# Mutations in a minibinder against a Devosiaceae YHS domain protein

The binder covered a largely helical surface of a YHS domain protein from Devosiaceae, where small and nonpolar side chains lay among polar and charged ones, bordered by loops. The starting design, a 93-residue minibinder, met this surface mainly through its helices 4 and 5.

Target sequence (possibly one domain of the protein): MLILCLAMGAAPAAAQQKAFVANALTGVALSGYDPVAYFTEGQPRLGLPLHELAWGGTVWYFASAANRDVFAANPEVYAPLFGGHCVTAMARGYLSDGNPQIFRIVGDRLMLFHSVGNREAFALAPAPQLSSAVDNWEALPDYGAQTVSAQ

Starting binder sequence: LLEELKEALDSGDADKIFDFFEGKSDEEIEDLIKEYPSEYFDPDDYDFEKSPKEPVYEYDLISNILMMRKQGISDEAIKKLIEKYVKLLEKEK

The two are predicted to dock like this:
Amino acid sequence: MLILCLAMGAAPAAAQQKAFVANALTGVALSGYDPVAYFTEGQPRLGLPLHELAWGGTVWYFASAANRDVFAANPEVYAPLFGGHCVTAMARGYLSDGNPQIFRIVGDRLMLFHSVGNREAFALAPAPQLSSAVDNWEALPDYGAQTVSAQ
Amino acid sequence: LLEELKEALDSGDADKIFDFFEGKSDEEIEDLIKEYPSEYFDPDDYDFEKSPKEPVYEYDLISNILMMRKQGISDEAIKKLIEKYVKLLEKEK
């Protein structure tokens, strides 16, 4: 019998710290909004508990089994950048929940925003804001898994 | 300084609002940001369960202008941002 305590002394920072914004009561990613529907329908769509998938340390709902299967095949393509936190706030160096109803798709990636004003600021200067957001996301010790999202 | 900002915002004139910020240093703008709840500018106060449900448009505008200025974003883009925020504030009413 041995030493289970070894696991307590070493926290694998990369995998455990990639947290997605989740509903505080249900624990469901993006408050249950379907991450695939943004790409297929161009608008936010609530998922159904009937169509669920566990991935990335949380549970995701989908509007259809087809969307769930699409996500399951390529989850990192459809999951929002920065764990679903506001891109503009991340560029400023702060964590702020993205609102699933306030989004943009840029470079085939889903981005969420806390407010319409933050989305407008991003739209006016997307390249430097995204660059700052990536740098700040990588600098967070709890989110060192940023390098995983590069692939 | 705060009253000067509020007068510019009440005017609804994007040029006046821009001129207010152009006449202030980054440090002065940072001081204005501190007039707002600390959870918006102190990452140590972040609380996933209590994230603000409603945006604070004045805080967002001030903070975004400061960031864009430090990034070297053009005056034209900053003025466009101000115009969009003026419209957002009008629609909130």

All structures and binding effects were computed, and none was tested experimentally. A script chose the mutations, all in the binder, and each variant was compared with the baseline, the best design up to that point.

## E49M and K80L

Binder loop residue E49 had no steady target contact, while K80 in helix 5 lay against the target's L124. The variant ranked about level with the starting design, which remained the baseline. The pose shifted, M49 reached the target's Y94, and L80 still met L124. Lysine's aliphatic stem may already have supplied what leucine offered there.

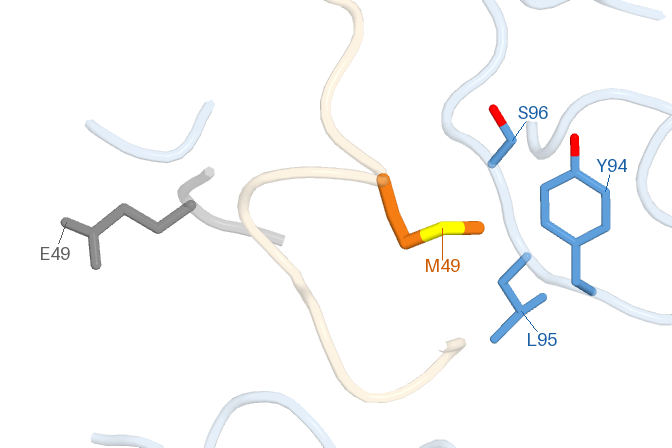
E49M near target Y94, L95 and S96, with the old binder laid onto the new pose (old side chain gray, new orange, target residues blue). Dashes in these pictures mark polar contacts in a single prediction; only those that persist from model to model count as bonds in the text.

## E7K and P37R

Neither E7 in binder helix 1 nor P37 in helix 3 touched the target consistently. Together the mutations ranked better and were carried forward. R37 hydrogen-bonded to the target's Y94, while K7 stayed off the interface. Arginine's reach and hydrogen-bond donors offer a plausible explanation, although neither mutation was tried alone.

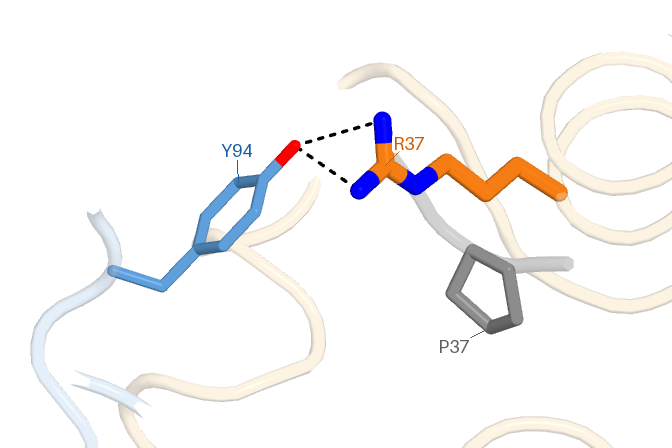
P37R and target Y94, with the old binder laid onto the new pose.

## P55M, L81I and Y85I

In binder helix 4, P55 rested on the target's S115. In helix 5, L81 contacted the target's E120, A121 and L124, and Y85 covered G117. This variant ranked far worse and was dropped. It could not be placed reliably on the target, so its contacts were unknown. Beta-branched isoleucine may have fitted helix 5 poorly or covered the target helix less well, but the three mutations could not be separated.

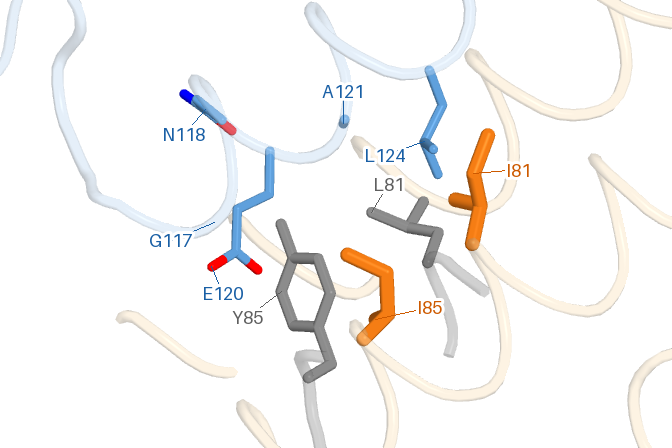
L81I and Y85I with target G117, N118, E120, A121 and L124.

## Y46K, M68F and Q71M

Binder loop residue Y46 had no stable contact in this baseline. In helix 4, M68 touched the target's L124 and Q71 its P128. The combination ranked better and became the baseline. F68 spanned the target's A121 and L124, and M71 reached both P128 and Q129. K46 made no steady contact, and binder Y85 lost its packing on G117. Broader nonpolar coverage probably helped, since the small A121 leaves room for a ring, though no single mutation could be credited.

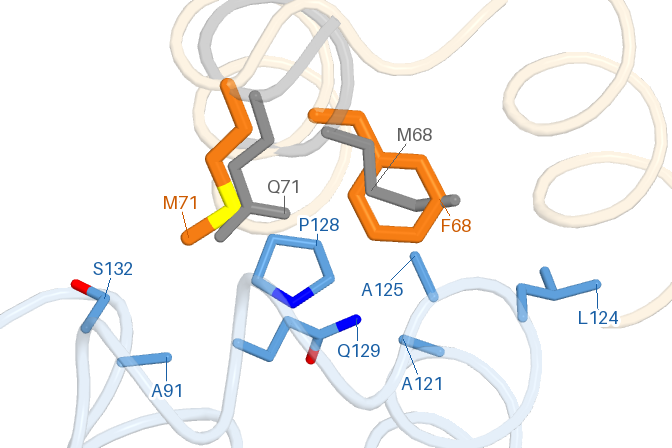
Q71M and M68F with target A91, A121, L124, A125, P128, Q129 and S132.

## D60E and M71L

In binder helix 4, D60 hydrogen-bonded to the target's S115, and M71 lay across P128 and Q129. The pair ranked better, and both were kept. E60 retained the S115 bond, packed against the target's N118 and hydrogen-bonded to its side chain and backbone. L71 extended its contacts to S132. Elsewhere, binder Y85 returned to G117 and hydrogen-bonded to its backbone, while binder N64 lost its packing on A121. Glutamate's extra methylene apparently brought N118 within reach, but leucine's fit may also have contributed.

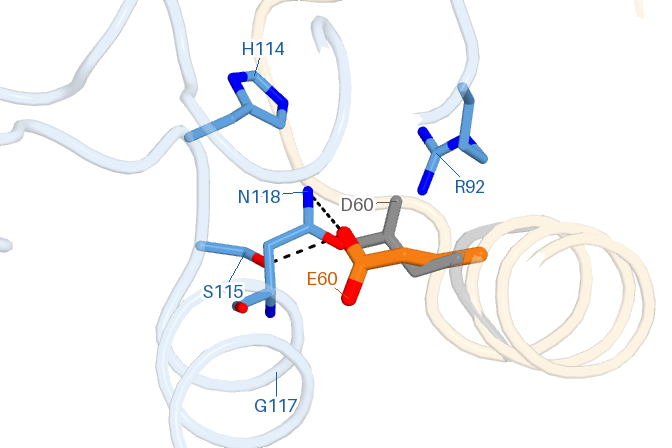
D60E with target R92, H114, S115, G117 and N118.

## D44S

D44 sat in a binder loop without a lasting target contact. Serine left the ranking essentially unchanged and was not adopted. S44 also stayed clear of the target, suggesting that this charge mattered little. Binder P55 gained a contact with the target's H114, to no evident benefit.

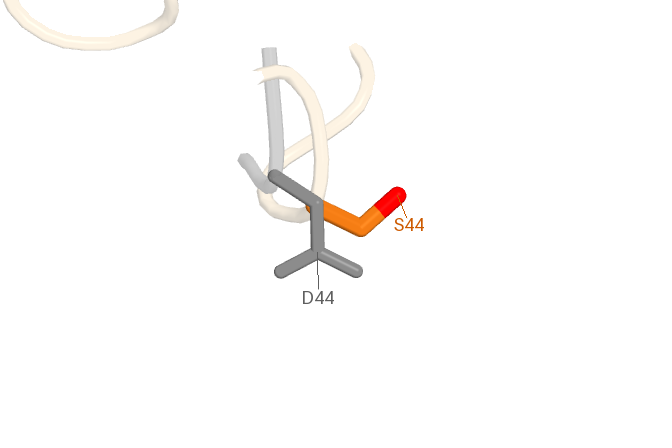
D44S, with no target residue close enough to be drawn.

## A8L and K70A

A8 in binder helix 1 and K70 in helix 4 both lacked steady target contacts. The variant ranked much like the baseline, which stood. Neither new side chain engaged the target, which probably explained the indifference to size and charge.

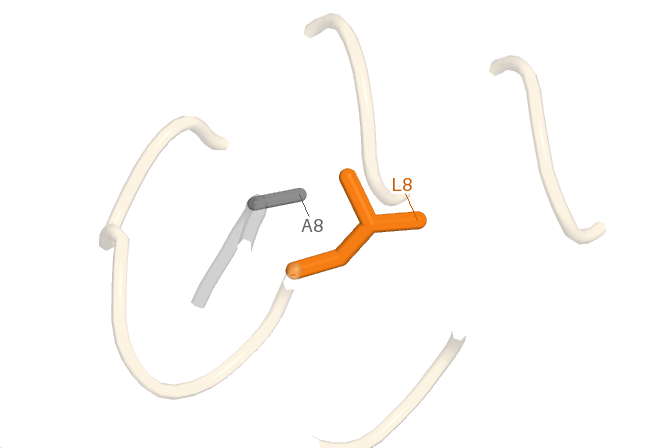
A8L, with no target residue near enough to show.

## F41P, F48L and S63A

Binder loop residues F41 and F48 had no regular target contact, whereas S63 in helix 4 sat against the target's R92. The ranking hardly moved, and the baseline was retained. P41 and L48 remained off the interface, A63 still touched R92, and binder E60 lost its packing on N118. The serine hydroxyl thus seemed dispensable.

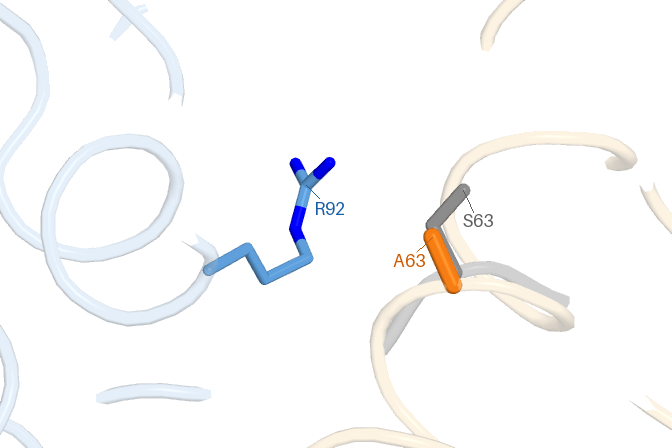
S63A beside target R92.

## F41P and S63A

The same two mutations, at noncontacting F41 and at S63 beside the target's R92, were tried with binder F48 intact. They ranked on a par with the baseline and were set aside. Again A63 met R92, P41 made no steady contact, and E60 no longer packed on N118. The matching results implied that F48L had made little difference.

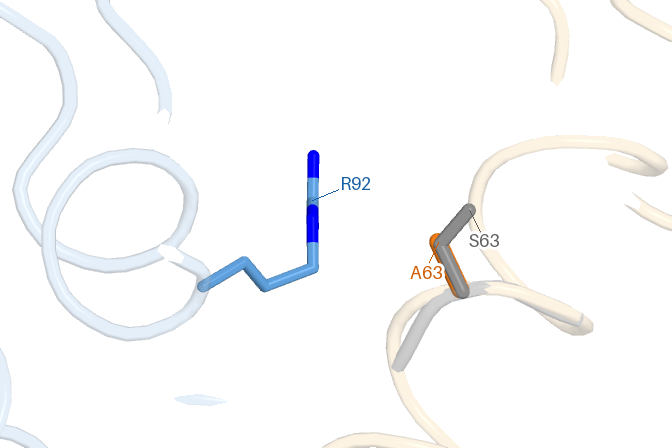
S63A and the neighboring target R92.

## I82V

I82 lay in binder helix 5 with no persistent target contact. Valine made no appreciable difference to the ranking and was not kept. V82 likewise missed the target, so the lost methylene was presumably irrelevant to the interface.

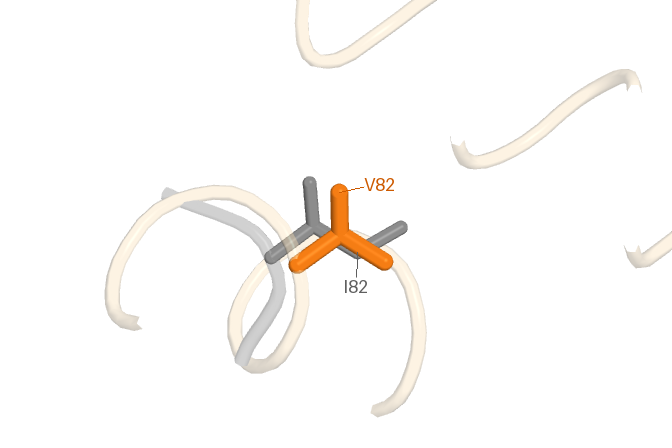
I82V, with no target residue within drawing range.

## P55H

P55 in binder helix 4 packed against the target's S115. With histidine there, the design ranked better and replaced the baseline. Yet H55 had no steady target contact, and binder D47 came close to the target's D97, a normally unfavorable pairing of like charges. These contacts did not explain the gain. Removing proline may have let the preceding loop settle differently.

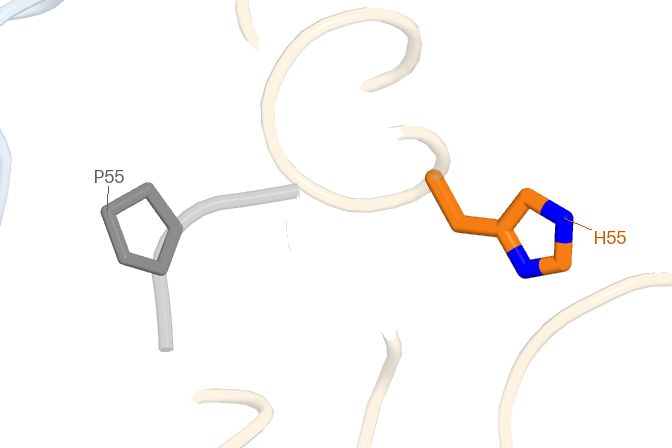
P55H, with the old binder laid onto the new pose and no target residue close enough to be drawn.

## Y59I and N64W

In binder helix 4, Y59 leaned on the target's Q151, and N64 hydrogen-bonded to its R92 and N118. The variant ranked far worse and was discarded. No dependable binding pose emerged. Tryptophan probably crowded this polar site and could not reproduce asparagine's hydrogen bonds, although the loss of Y59 may have shared responsibility.

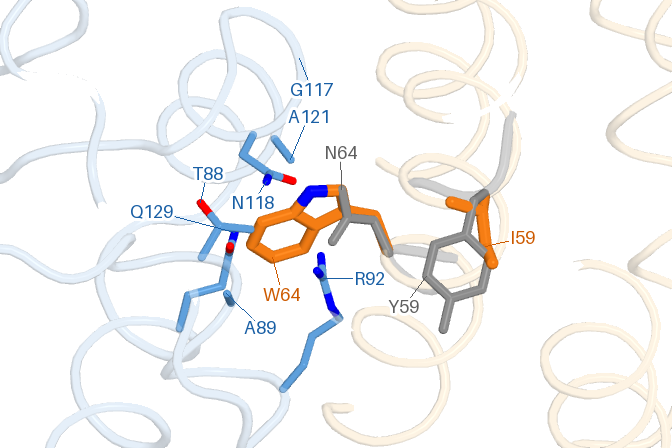
N64W and Y59I laid onto the earlier design's pose, with target T88, A89, R92, G117, N118, A121 and Q129.

## E49S, E60L and L88I

Binder E49 had no steady contact, E60 hydrogen-bonded to the target's S115 and packed on N118, and L88 in helix 5 only grazed V116 and G117. Ranking far worse, this combination was rejected. L60 touched the target's Q151 instead, S49 made no steady contact, and I88 merely brushed G117. Binder D47 was no longer close to the target's D97. Position 60 was the likeliest cause, because leucine has neither a charge nor a hydrogen-bonding side chain.

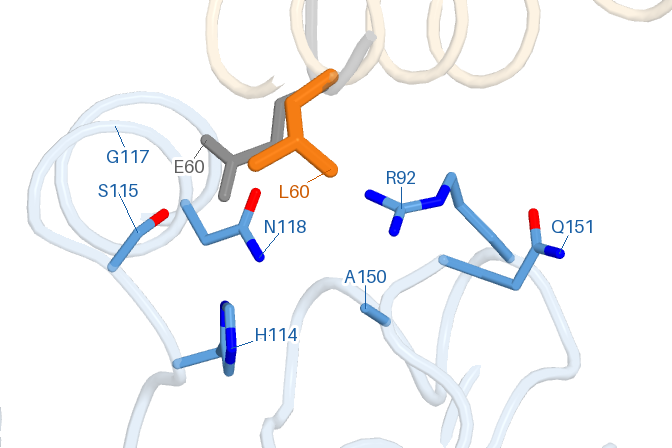
E60L with target R92, H114, S115, G117, N118, A150 and Q151.

## M67V

M67 in binder helix 4 stretched across the target's A91, R92 and Q129. Valine ranked worse, so methionine stayed. V67 reached only R92, and binder N64 lost its hydrogen bond to that arginine. The short, branched side chain was apparently unable to span the site, and its effect extended to a neighboring polar contact.

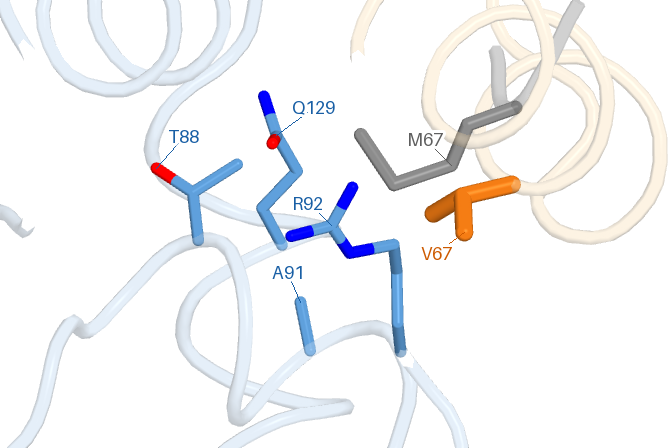
M67V with target T88, A91, R92 and Q129.

## E49Q and E60N

Binder loop residue E49 was free of steady contacts, while E60 engaged the target's S115 and N118. The two amides ranked far worse and were not carried forward. Q49 skimmed the target's H114, and N60 kept the S115 hydrogen bond but no longer packed on N118. Shorter reach alone seemed insufficient as an explanation, since the similarly sized aspartate had served in earlier baselines. Loss of negative charge near the target's R92 would fit both the asparagine and leucine results, although both variants also neutralized E49.

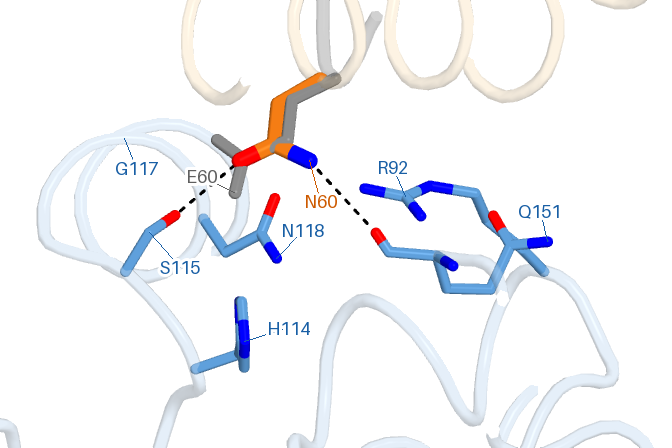
E60N with target R92, H114, S115, G117, N118 and Q151.

## The resulting design

The best design was the P55H variant, which carried E7K, P37R, Y46K, P55H, D60E, M68F and Q71L relative to the start. It ranked far better than the starting design, and its interface was predicted with confidence.

Final binder sequence: LLEELKKALDSGDADKIFDFFEGKSDEEIEDLIKEYRSEYFDPDDKDFEKSPKEHVYEYELISNILMFRKLGISDEAIKKLIEKYVKLLEKEK

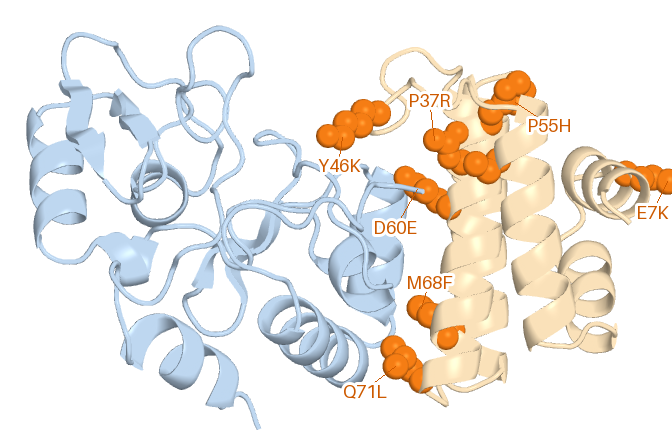
The whole final complex, with the target pale blue, the binder pale orange and side chains that differ from the start as orange spheres.

## What the predictions favor

The predictions favored a binder whose helix 4 combined a polar cluster with a nonpolar stretch. The polar part had an acidic residue at binder position 60, preferably glutamate, against the target's S115 and N118, and asparagine at 64 bonding to R92 and N118. Position 63 accepted serine or alanine. The nonpolar part had a long methionine at 67 across the target's A91, R92 and Q129, phenylalanine at 68 over A121 and L124, and leucine at 71 against P128, Q129 and S132. Of these positions, only 67 was mutated alone.

In helix 5, binder L81 covered the target's A121 and L124, K80 also touched L124, K84 formed a salt bridge with E120, and Y85 packed and hydrogen-bonded at G117. At the margins, binder I73 met the target's A125 and P128, F48 and Y59 met Q151, and D47 hydrogen-bonded to S96 and the backbones of D97 and H114. Histidine was preferred to proline at binder position 55 despite making no steady contact. The bond from binder R37 to the target's Y94 was not among the final contacts.

The predictions argued against shortening binder M67 to valine and, less certainly because mutations came in groups, against a neutral residue at 60, a bulky one at 64, or isoleucine at 81 and 85. Mutations away from the interface mostly left predicted binding unchanged.